A binder for this site on a bacterial CopC domain-containing protein has to reconcile two kinds of chemistry. The target's strands place positively charged arginine and lysine side chains right beside nonpolar valine, isoleucine and leucine, with loops along the edges. Covering the oily groups therefore also means accommodating charges that would otherwise face water. Nothing here was tested at the bench: the structures and all effects on binding are a model's predictions.

Target sequence: MQFMRMTGQALSIGLILSVLSVQALGHSALKGSFPAKGSELNVRPDTISLEFNGPVRLVKFELTVGGNKISTDFLAAAEPLGSYEISVGESSIGQFEADFSIIGADGHLVRDTLSFSVK

Starting minibinder, 91 residues: QKLTKLQLLSRAFDAFFAEFLEIRRKGKKPSADRGKRFAKLYKSDKAVRNAADSFNSSSDEDKEDYVTFLVPMFRANGLGDVIDEALEAVQ

Predicted starting complex, target first:
């Protein structure tokens, strides 16, 4: 049974929650992502994209599908970046969860989770 | 008892920062060579300063995330010996 696509109302709700999340994490937090938080996709993504309000150091990125760890090409580096593209290894479809951590330009550690599903 | 590499490094950083910050709290400068080298990095890099200042009071999970940041910073700034010594303490 295929998952139905989210309606415009669901997208509006997701946007409101995303805006609140950004404001709660401050101005150096996640600006956007692909896949979007809470989205449903018909095709497994080859990459996950994270965009931040400014340069940050991504220091943790752990991806699971249905609780099973999935390989990525994530490597932590000393240089801060405003955006990251992370290749997703072989995986099934299902509920994806990315747990990640950043260190902002001011040195503060911030944790966040990106969740999406693939049917 | 076998510790992971991240656990070994977390313990080493705990001890290193506790000693460094106690010297600073007393209004003194480090006399040991490693402390002098780290003092230069601490003064020049805000992210390293905040990580060092936060490390001892952080949860074990947060310490491991800080370690992921601190290891490349230490290696790039002439403090790789701190990393190598911590990993050589494996049982």
């Amino acid at each position: 049974m295929q998952f139905m696509r989210m309606t415009g109302q669901a997208l509006s709700i997701g946007l409101i929650l995303s805006v609140l999340s950004v404001q709660a994490l401050g101005h150096s937090a996640l600006k956007g992502s692909f896949p979007a938080k809470g989205s449903e996709l018909n095709v497994r993504p080859d990459t996950i994209s994270l965009e931040f309000n400014g340069p940050v150091r991504l220091v943790k990125f752990e991806l699971t599908v249905g609780g099973n760890k999935i390989s990525t090409d994530f490597l932590a580096a000393a240089e801060p970046l405003g955006s990251y593209e992370i290749s997703v290894g072989e995986s099934s479809i299902g509920q994806f969860e990315a747990d990640f951590s950043i260190i902002g330009a001011d040195g503060h550690l911030v944790r966040d989770t990106l969740s999406f599903s693939v049917k | 008892q076998k510790l992971t590499k991240l656990q070994l490094l977390s313990r080493a950083f705990d001890a290193f920062f506790a000693e460094f910050l106690e010297i600073r709290r007393k209004g003194k400068k480090p006399s040991a060579d490693r402390g002098k080298r780290f003092a230069k990095l601490y003064k020049s890099d805000k992210a390293v300063r905040n990580a060092a200042d936060s490390f001892n009071s952080s949860s074990d999970e947060d310490k491991e995330d800080y370690v992921t940041f601190l290891v490349p910073m230490f290696r790039a700034n002439g403090l790789g010996d701190v990393i190598d010594e911590a990993l050589e303490a494996v049982q």

The binder's helix 4 makes most of the initial contacts. Its Glu61, Asp62 and Asp65 form salt bridges with target Arg111, while its Tyr66, Thr68 and Phe69 cover a patch that includes target Val59, Ile103 and Leu109. From helix 3, Lys46 and Asn50 reach target Asp106. Each step mutates the current lead, initially this design, and is compared with it.

The first step, D45N, is computed to be neutral. Asp45, in a binder loop, only grazes target Arg57, and asparagine makes no lasting contact. The charge seems too peripheral to matter, and the lead is unchanged.

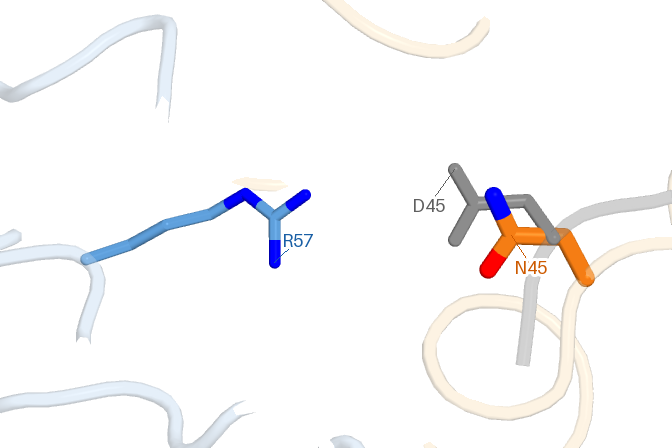
D45N near target Arg57, with the old side chain gray, the new one orange and target residues blue. Here and below, any dashes link polar atoms that lie close in one sampled model; the description keeps to bonds found in a majority of the models.

V67A, in helix 4, is computed to be favorable and becomes the current lead. Neither side chain touches the target consistently, so contacts do not explain the gain. Alanine's strong preference for helices may help the binder hold its shape.

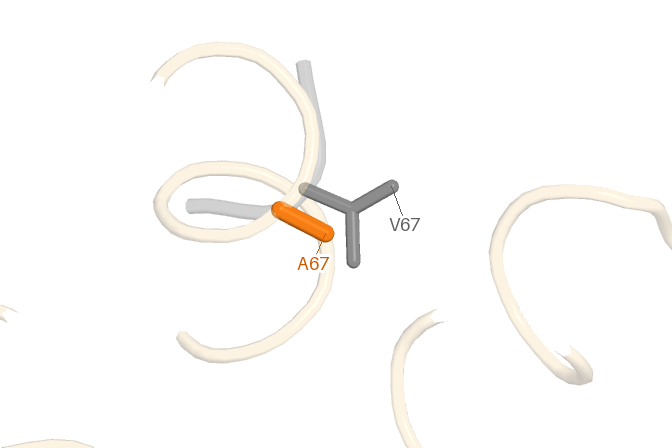
V67A, with no target residue close enough to be drawn.

N50D is computed to be strongly unfavorable. In helix 3, Asn50 hydrogen-bonds to the backbone of target Asp106 and rests against that residue and Gly107. With aspartate, no reliable binding arrangement emerges. A likely cause is that it gives up the amide's hydrogen-bond donor while bringing negative charge toward an acidic residue.

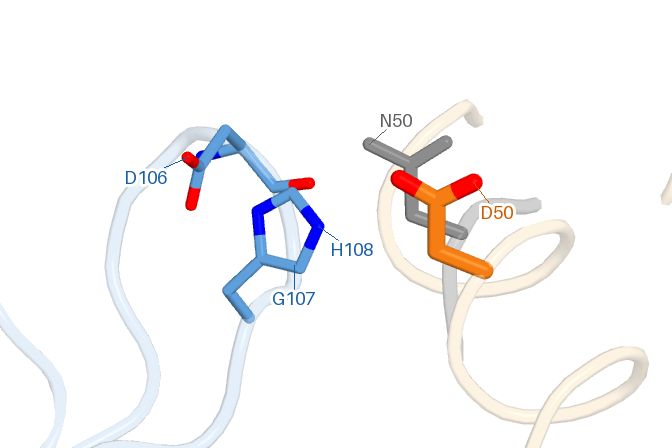
N50D beside target Asp106, Gly107 and His108.

The computed effect of Y66L is unfavorable. The ring of Tyr66, on helix 4, lies against target Ile103 and Leu109, whereas leucine only brushes these and Gly107. Being hydrophobic is apparently insufficient without the reach to cover the patch.

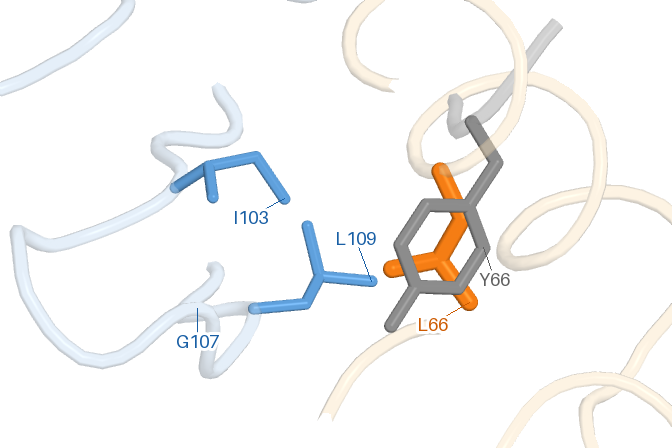
Y66L facing target Ile103, Gly107 and Leu109.

A47Q, in helix 3, is also computed to be unfavorable. Ala47 sits at the fringe of target Ala105, Asp106 and Gly107. Glutamine meets Gly107 and adds hydrogen bonds to target Arg57 and the Gly104 backbone. These may not repay the cost of stripping water from a flexible polar side chain and fixing it in place.

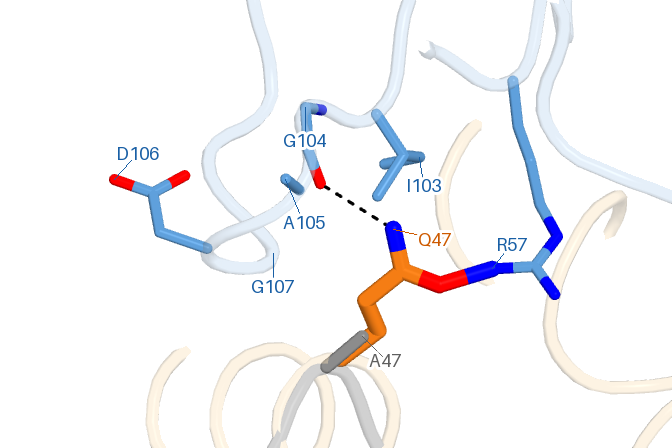
A47Q with target Arg57 and the stretch from Ile103 to Gly107.

For D65Y, the computed outcome is strongly unfavorable. Binder Asp65 makes a salt bridge with target Arg111 and a hydrogen bond to Ser101 while touching Val59, Lys60 and Leu109. Tyrosine keeps the packing but loses both polar links, and binder Glu61 loses its packing and backbone hydrogen bond with Arg111. A compact acid seems to organize this whole cluster.

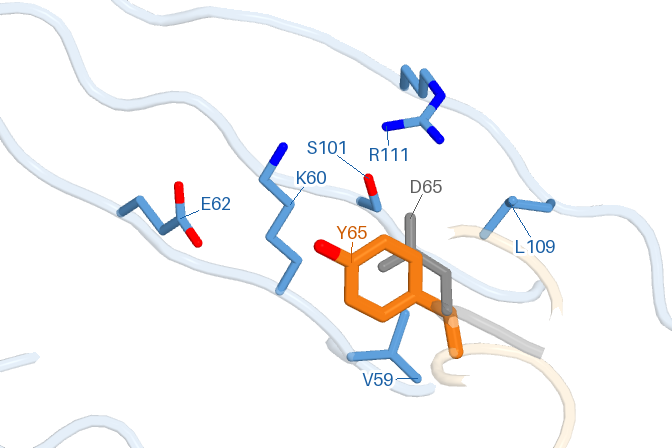
D65Y among target Val59, Lys60, Glu62, Ser101, Leu109 and Arg111.

T68F, one turn along helix 4, is computed to be unfavorable. Phenylalanine contacts target Val59 just as threonine does, but binder Asp65 no longer touches that valine. The rigid ring finds no new partner and may disturb the neighboring fit.

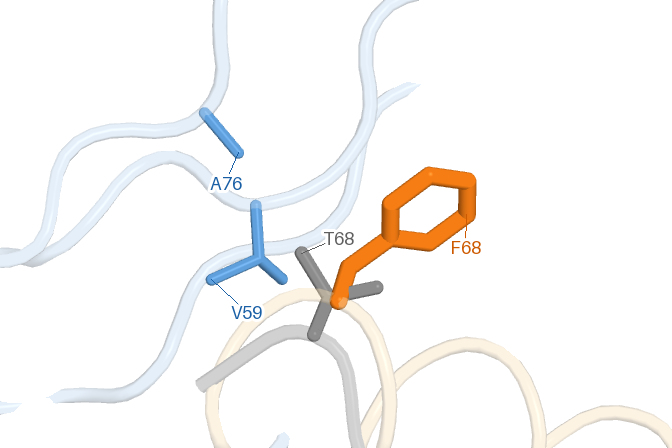
T68F near target Val59 and Ala76.

Reversing a charge with D65K is computed to be unfavorable. Lysine keeps the hydrogen bond to target Ser101 but replaces the salt bridge with positive charge near target Lys60 and Arg111. Binder Glu61 again loses its packing and backbone bond with Arg111. Elsewhere, binder Asn50 shifts its hydrogen bond from Asp106 to Gly107, and binder Pro72 meets target Ala78. Both replacements point to a need for acid here, although the uncharged tyrosine fares worse.

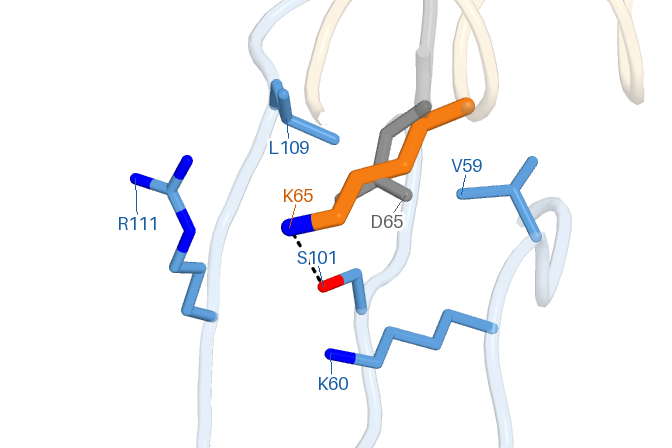
D65K among target Val59, Lys60, Ser101, Leu109 and Arg111.

The next step, E61W, is computed to be unfavorable. Binder Glu61 forms salt bridges with target Lys60 and Arg111, plus a backbone hydrogen bond to the latter. Tryptophan retains only packing against Arg111, which suggests that a bulky ring cannot stand in for the polar fit.

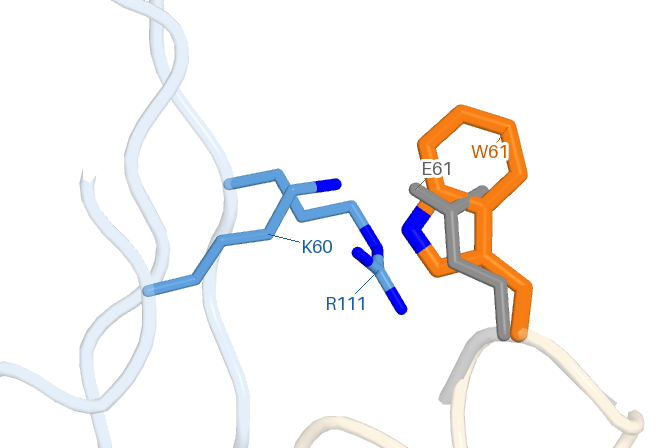
E61W beside target Lys60 and Arg111.

P72V is computed to be strongly favorable and joins V67A in the current lead. Pro72, in helix 4, has no persistent target contact, but valine nestles against the target loop of Ala76, Ala77 and Ala78. Binder Met73 now reaches Ala78 too, although Asp65 leaves target Val59. Valine's methyl groups suit this small nonpolar surface, and removing proline may also relax the helix.

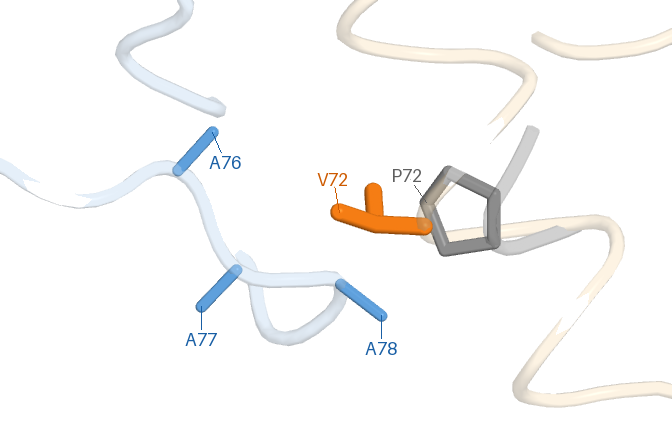
P72V against target Ala76, Ala77 and Ala78.

Next door, M73I is computed to be strongly unfavorable. Binder Met73 spans target Arg57 and Ala78, while isoleucine holds only Ala78. Methionine's long, flexible chain can probably lie along the arginine in a way that a shorter, branched one cannot.

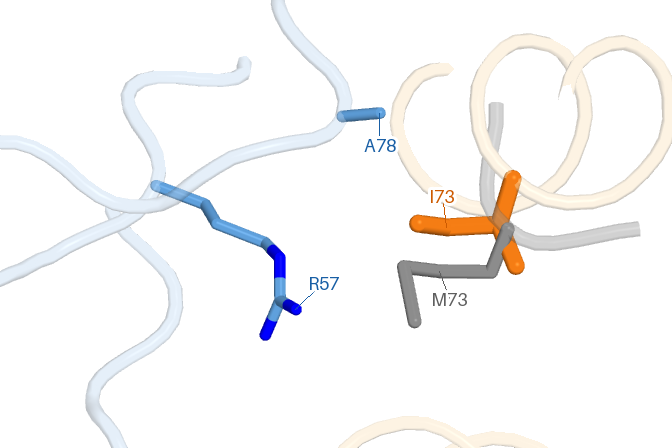
M73I near target Arg57 and Ala78.

With V72S, the computed result is strongly unfavorable. Of the three target alanines that binder Val72 covers, serine keeps only Ala78, and binder Met73 loses its own contact there. Since serine also frees the helix of proline, valine's advantage likely depends on its nonpolar bulk.

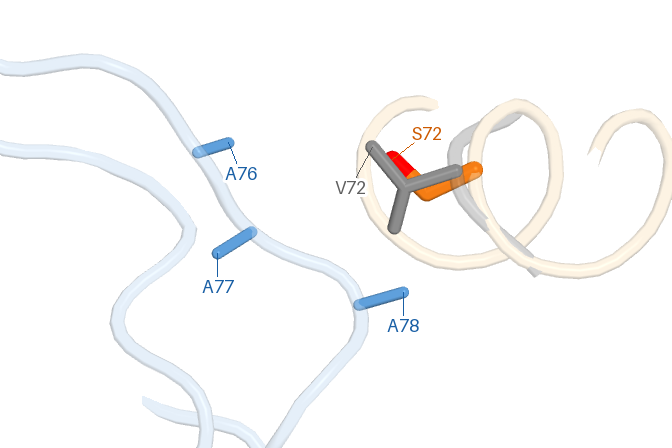
V72S facing target Ala76, Ala77 and Ala78.

A47T is computed to make little difference and is not kept. Where alanine skims the target, threonine touches Ala105 and hydrogen-bonds to its backbone. However, binder Lys46 loses contact with target Asp106, and binder Asn50 with Gly107, so the gains and losses plausibly cancel.

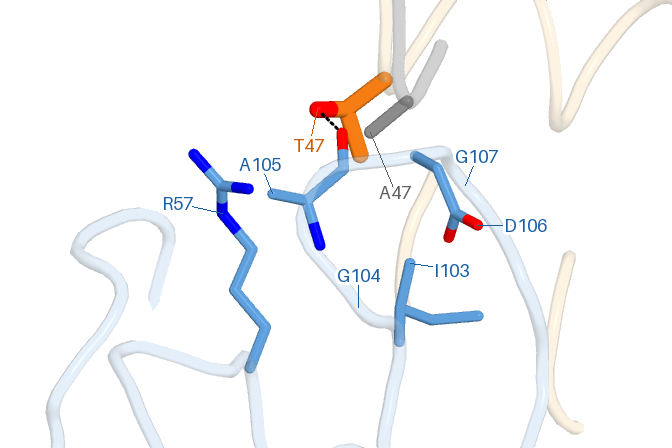
A47T with target Arg57 and residues Ile103 through Gly107.

Shrinking a side chain with F69V is computed to be strongly unfavorable. Phe69, on helix 4, lies against target Arg57 and Ile103, and with valine the model cannot place the binder with confidence. The broad ring, suited to both an arginine and an aliphatic neighbor, appears to be an anchor.

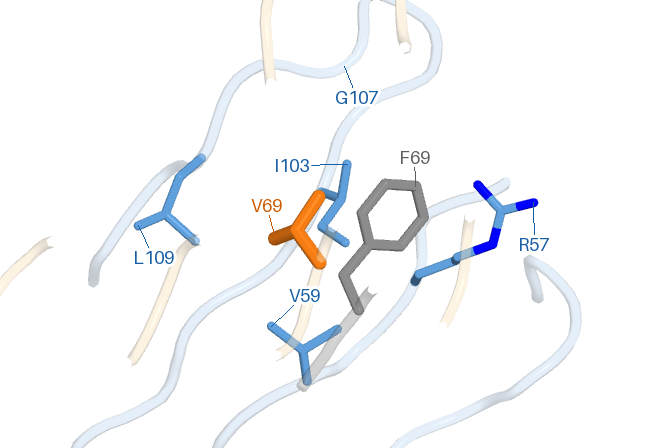
F69V amid target Arg57, Val59, Ile103, Gly107 and Leu109.

A47K is computed to be strongly unfavorable. In place of alanine's glancing contacts, lysine presses against target Arg57, bringing like charges together, and binder Met73 loses target Ala78. Repulsion may compound the cost of length already suggested by glutamine.

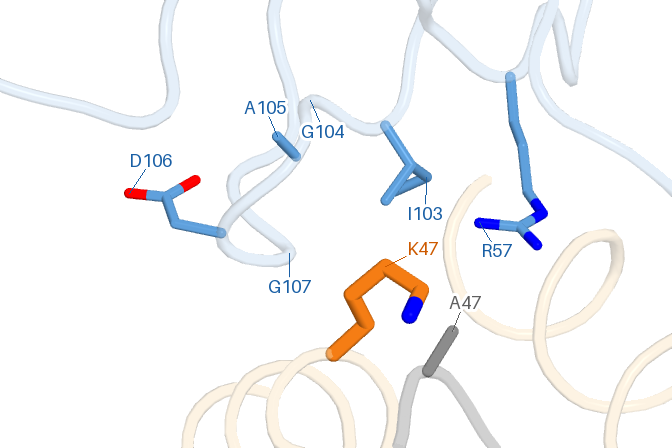
A47K beside target Arg57 and the Ile103 to Gly107 segment.

L70F, in helix 4, is computed to be favorable and is added to the current lead. Neither residue has a stable target contact. Elsewhere, binder Asp65 gains packing against target Ser101, while Asn50 loses it against Gly107. The ring may adjust the binder's internal packing, but the contacts leave the cause open.

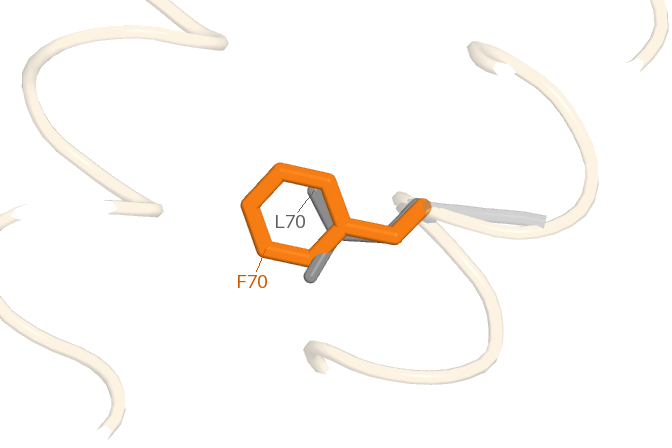
L70F, with no target residue within drawing range.

The computed effect of T68M is neutral, so threonine stays. Methionine preserves the binder's contact with target Val59 and extends to Ala76. This position seems to tolerate a flexible chain better than phenylalanine's ring, without rewarding the extra reach.

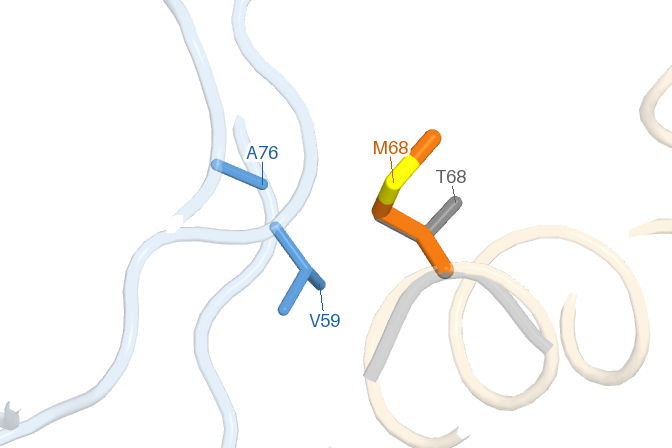
T68M near target Val59 and Ala76.

Repeated on the lead carrying Phe70, A47K is again computed to be strongly unfavorable. Lysine now rests on target Asp106, which alanine only skirts, yet its charge remains near Arg57, and binder Met73 again loses Ala78. The nearby acid apparently does not offset the repulsion.

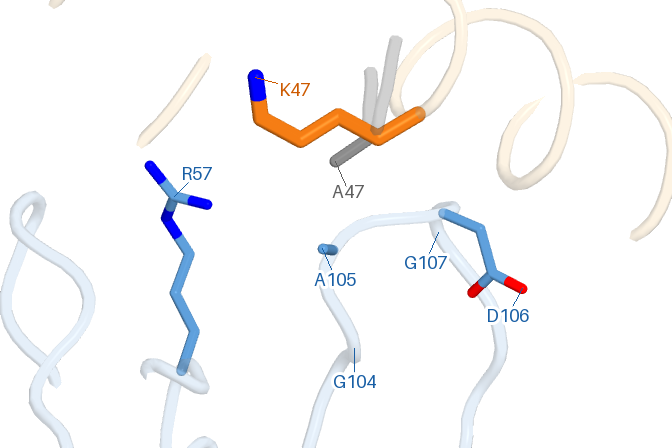
A47K with target Arg57 and residues Gly104 through Gly107.

E61Q is computed to be neutral and is not adopted. Binder Gln61 gives up both salt bridges but keeps the packing and backbone hydrogen bond with target Arg111. Tryptophan loses that bond as well, so the bond and a slender shape may matter more here than charge.

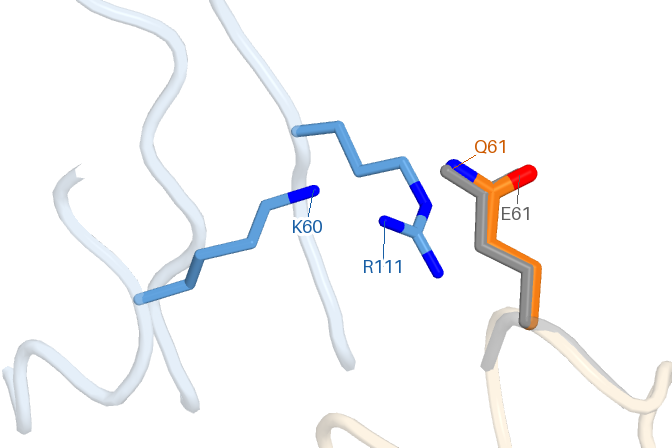
E61Q next to target Lys60 and Arg111.

The best design overall carries V67A/L70F/P72V. It has a confidently modelled interface and is predicted to bind much better than the starting design.

Final sequence: QKLTKLQLLSRAFDAFFAEFLEIRRKGKKPSADRGKRFAKLYKSDKAVRNAADSFNSSSDEDKEDYATFFVVMFRANGLGDVIDEALEAVQ

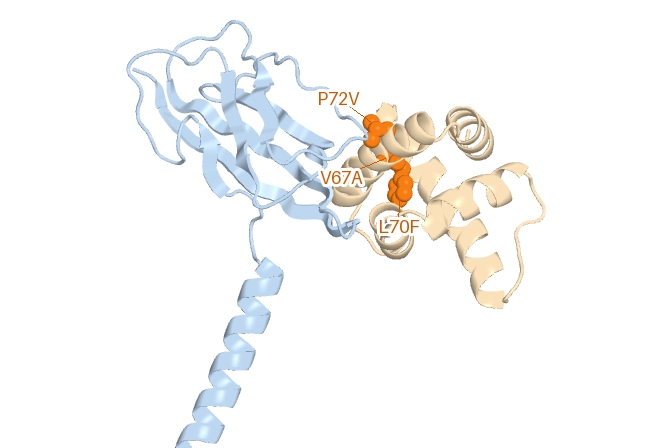
The final complex, with the target pale blue, the binder pale orange and side chains that differ from the start as orange spheres.

The predictions favor a binder whose helix 4 matches each part of the target in turn. At the nonpolar center, they favor aromatic rings at binder positions 66 and 69 over target Ile103, Leu109 and Arg57. Toward the target's alanine loop, they favor valine at 72 and methionine at 73. At the charged end, Asp65 should face target Arg111 and Ser101, while position 61 accepts glutamate or glutamine. Binder Asp62 also pairs with Arg111, though it is never varied. On helix 3, the preference is for Asn50 at the target's Asp106 backbone and a small residue at 47. Away from the contact surface, Ala67 and Phe70 appear to help indirectly.

The predictions argue against positive charge at binder positions 47 and 65, an acid at 50, large rings at 61, 65 and 68, and proline or serine at 72. They also discourage shorter aliphatic replacements at 66, 69 and 73, where this target seems to want reach as well as hydrophobicity.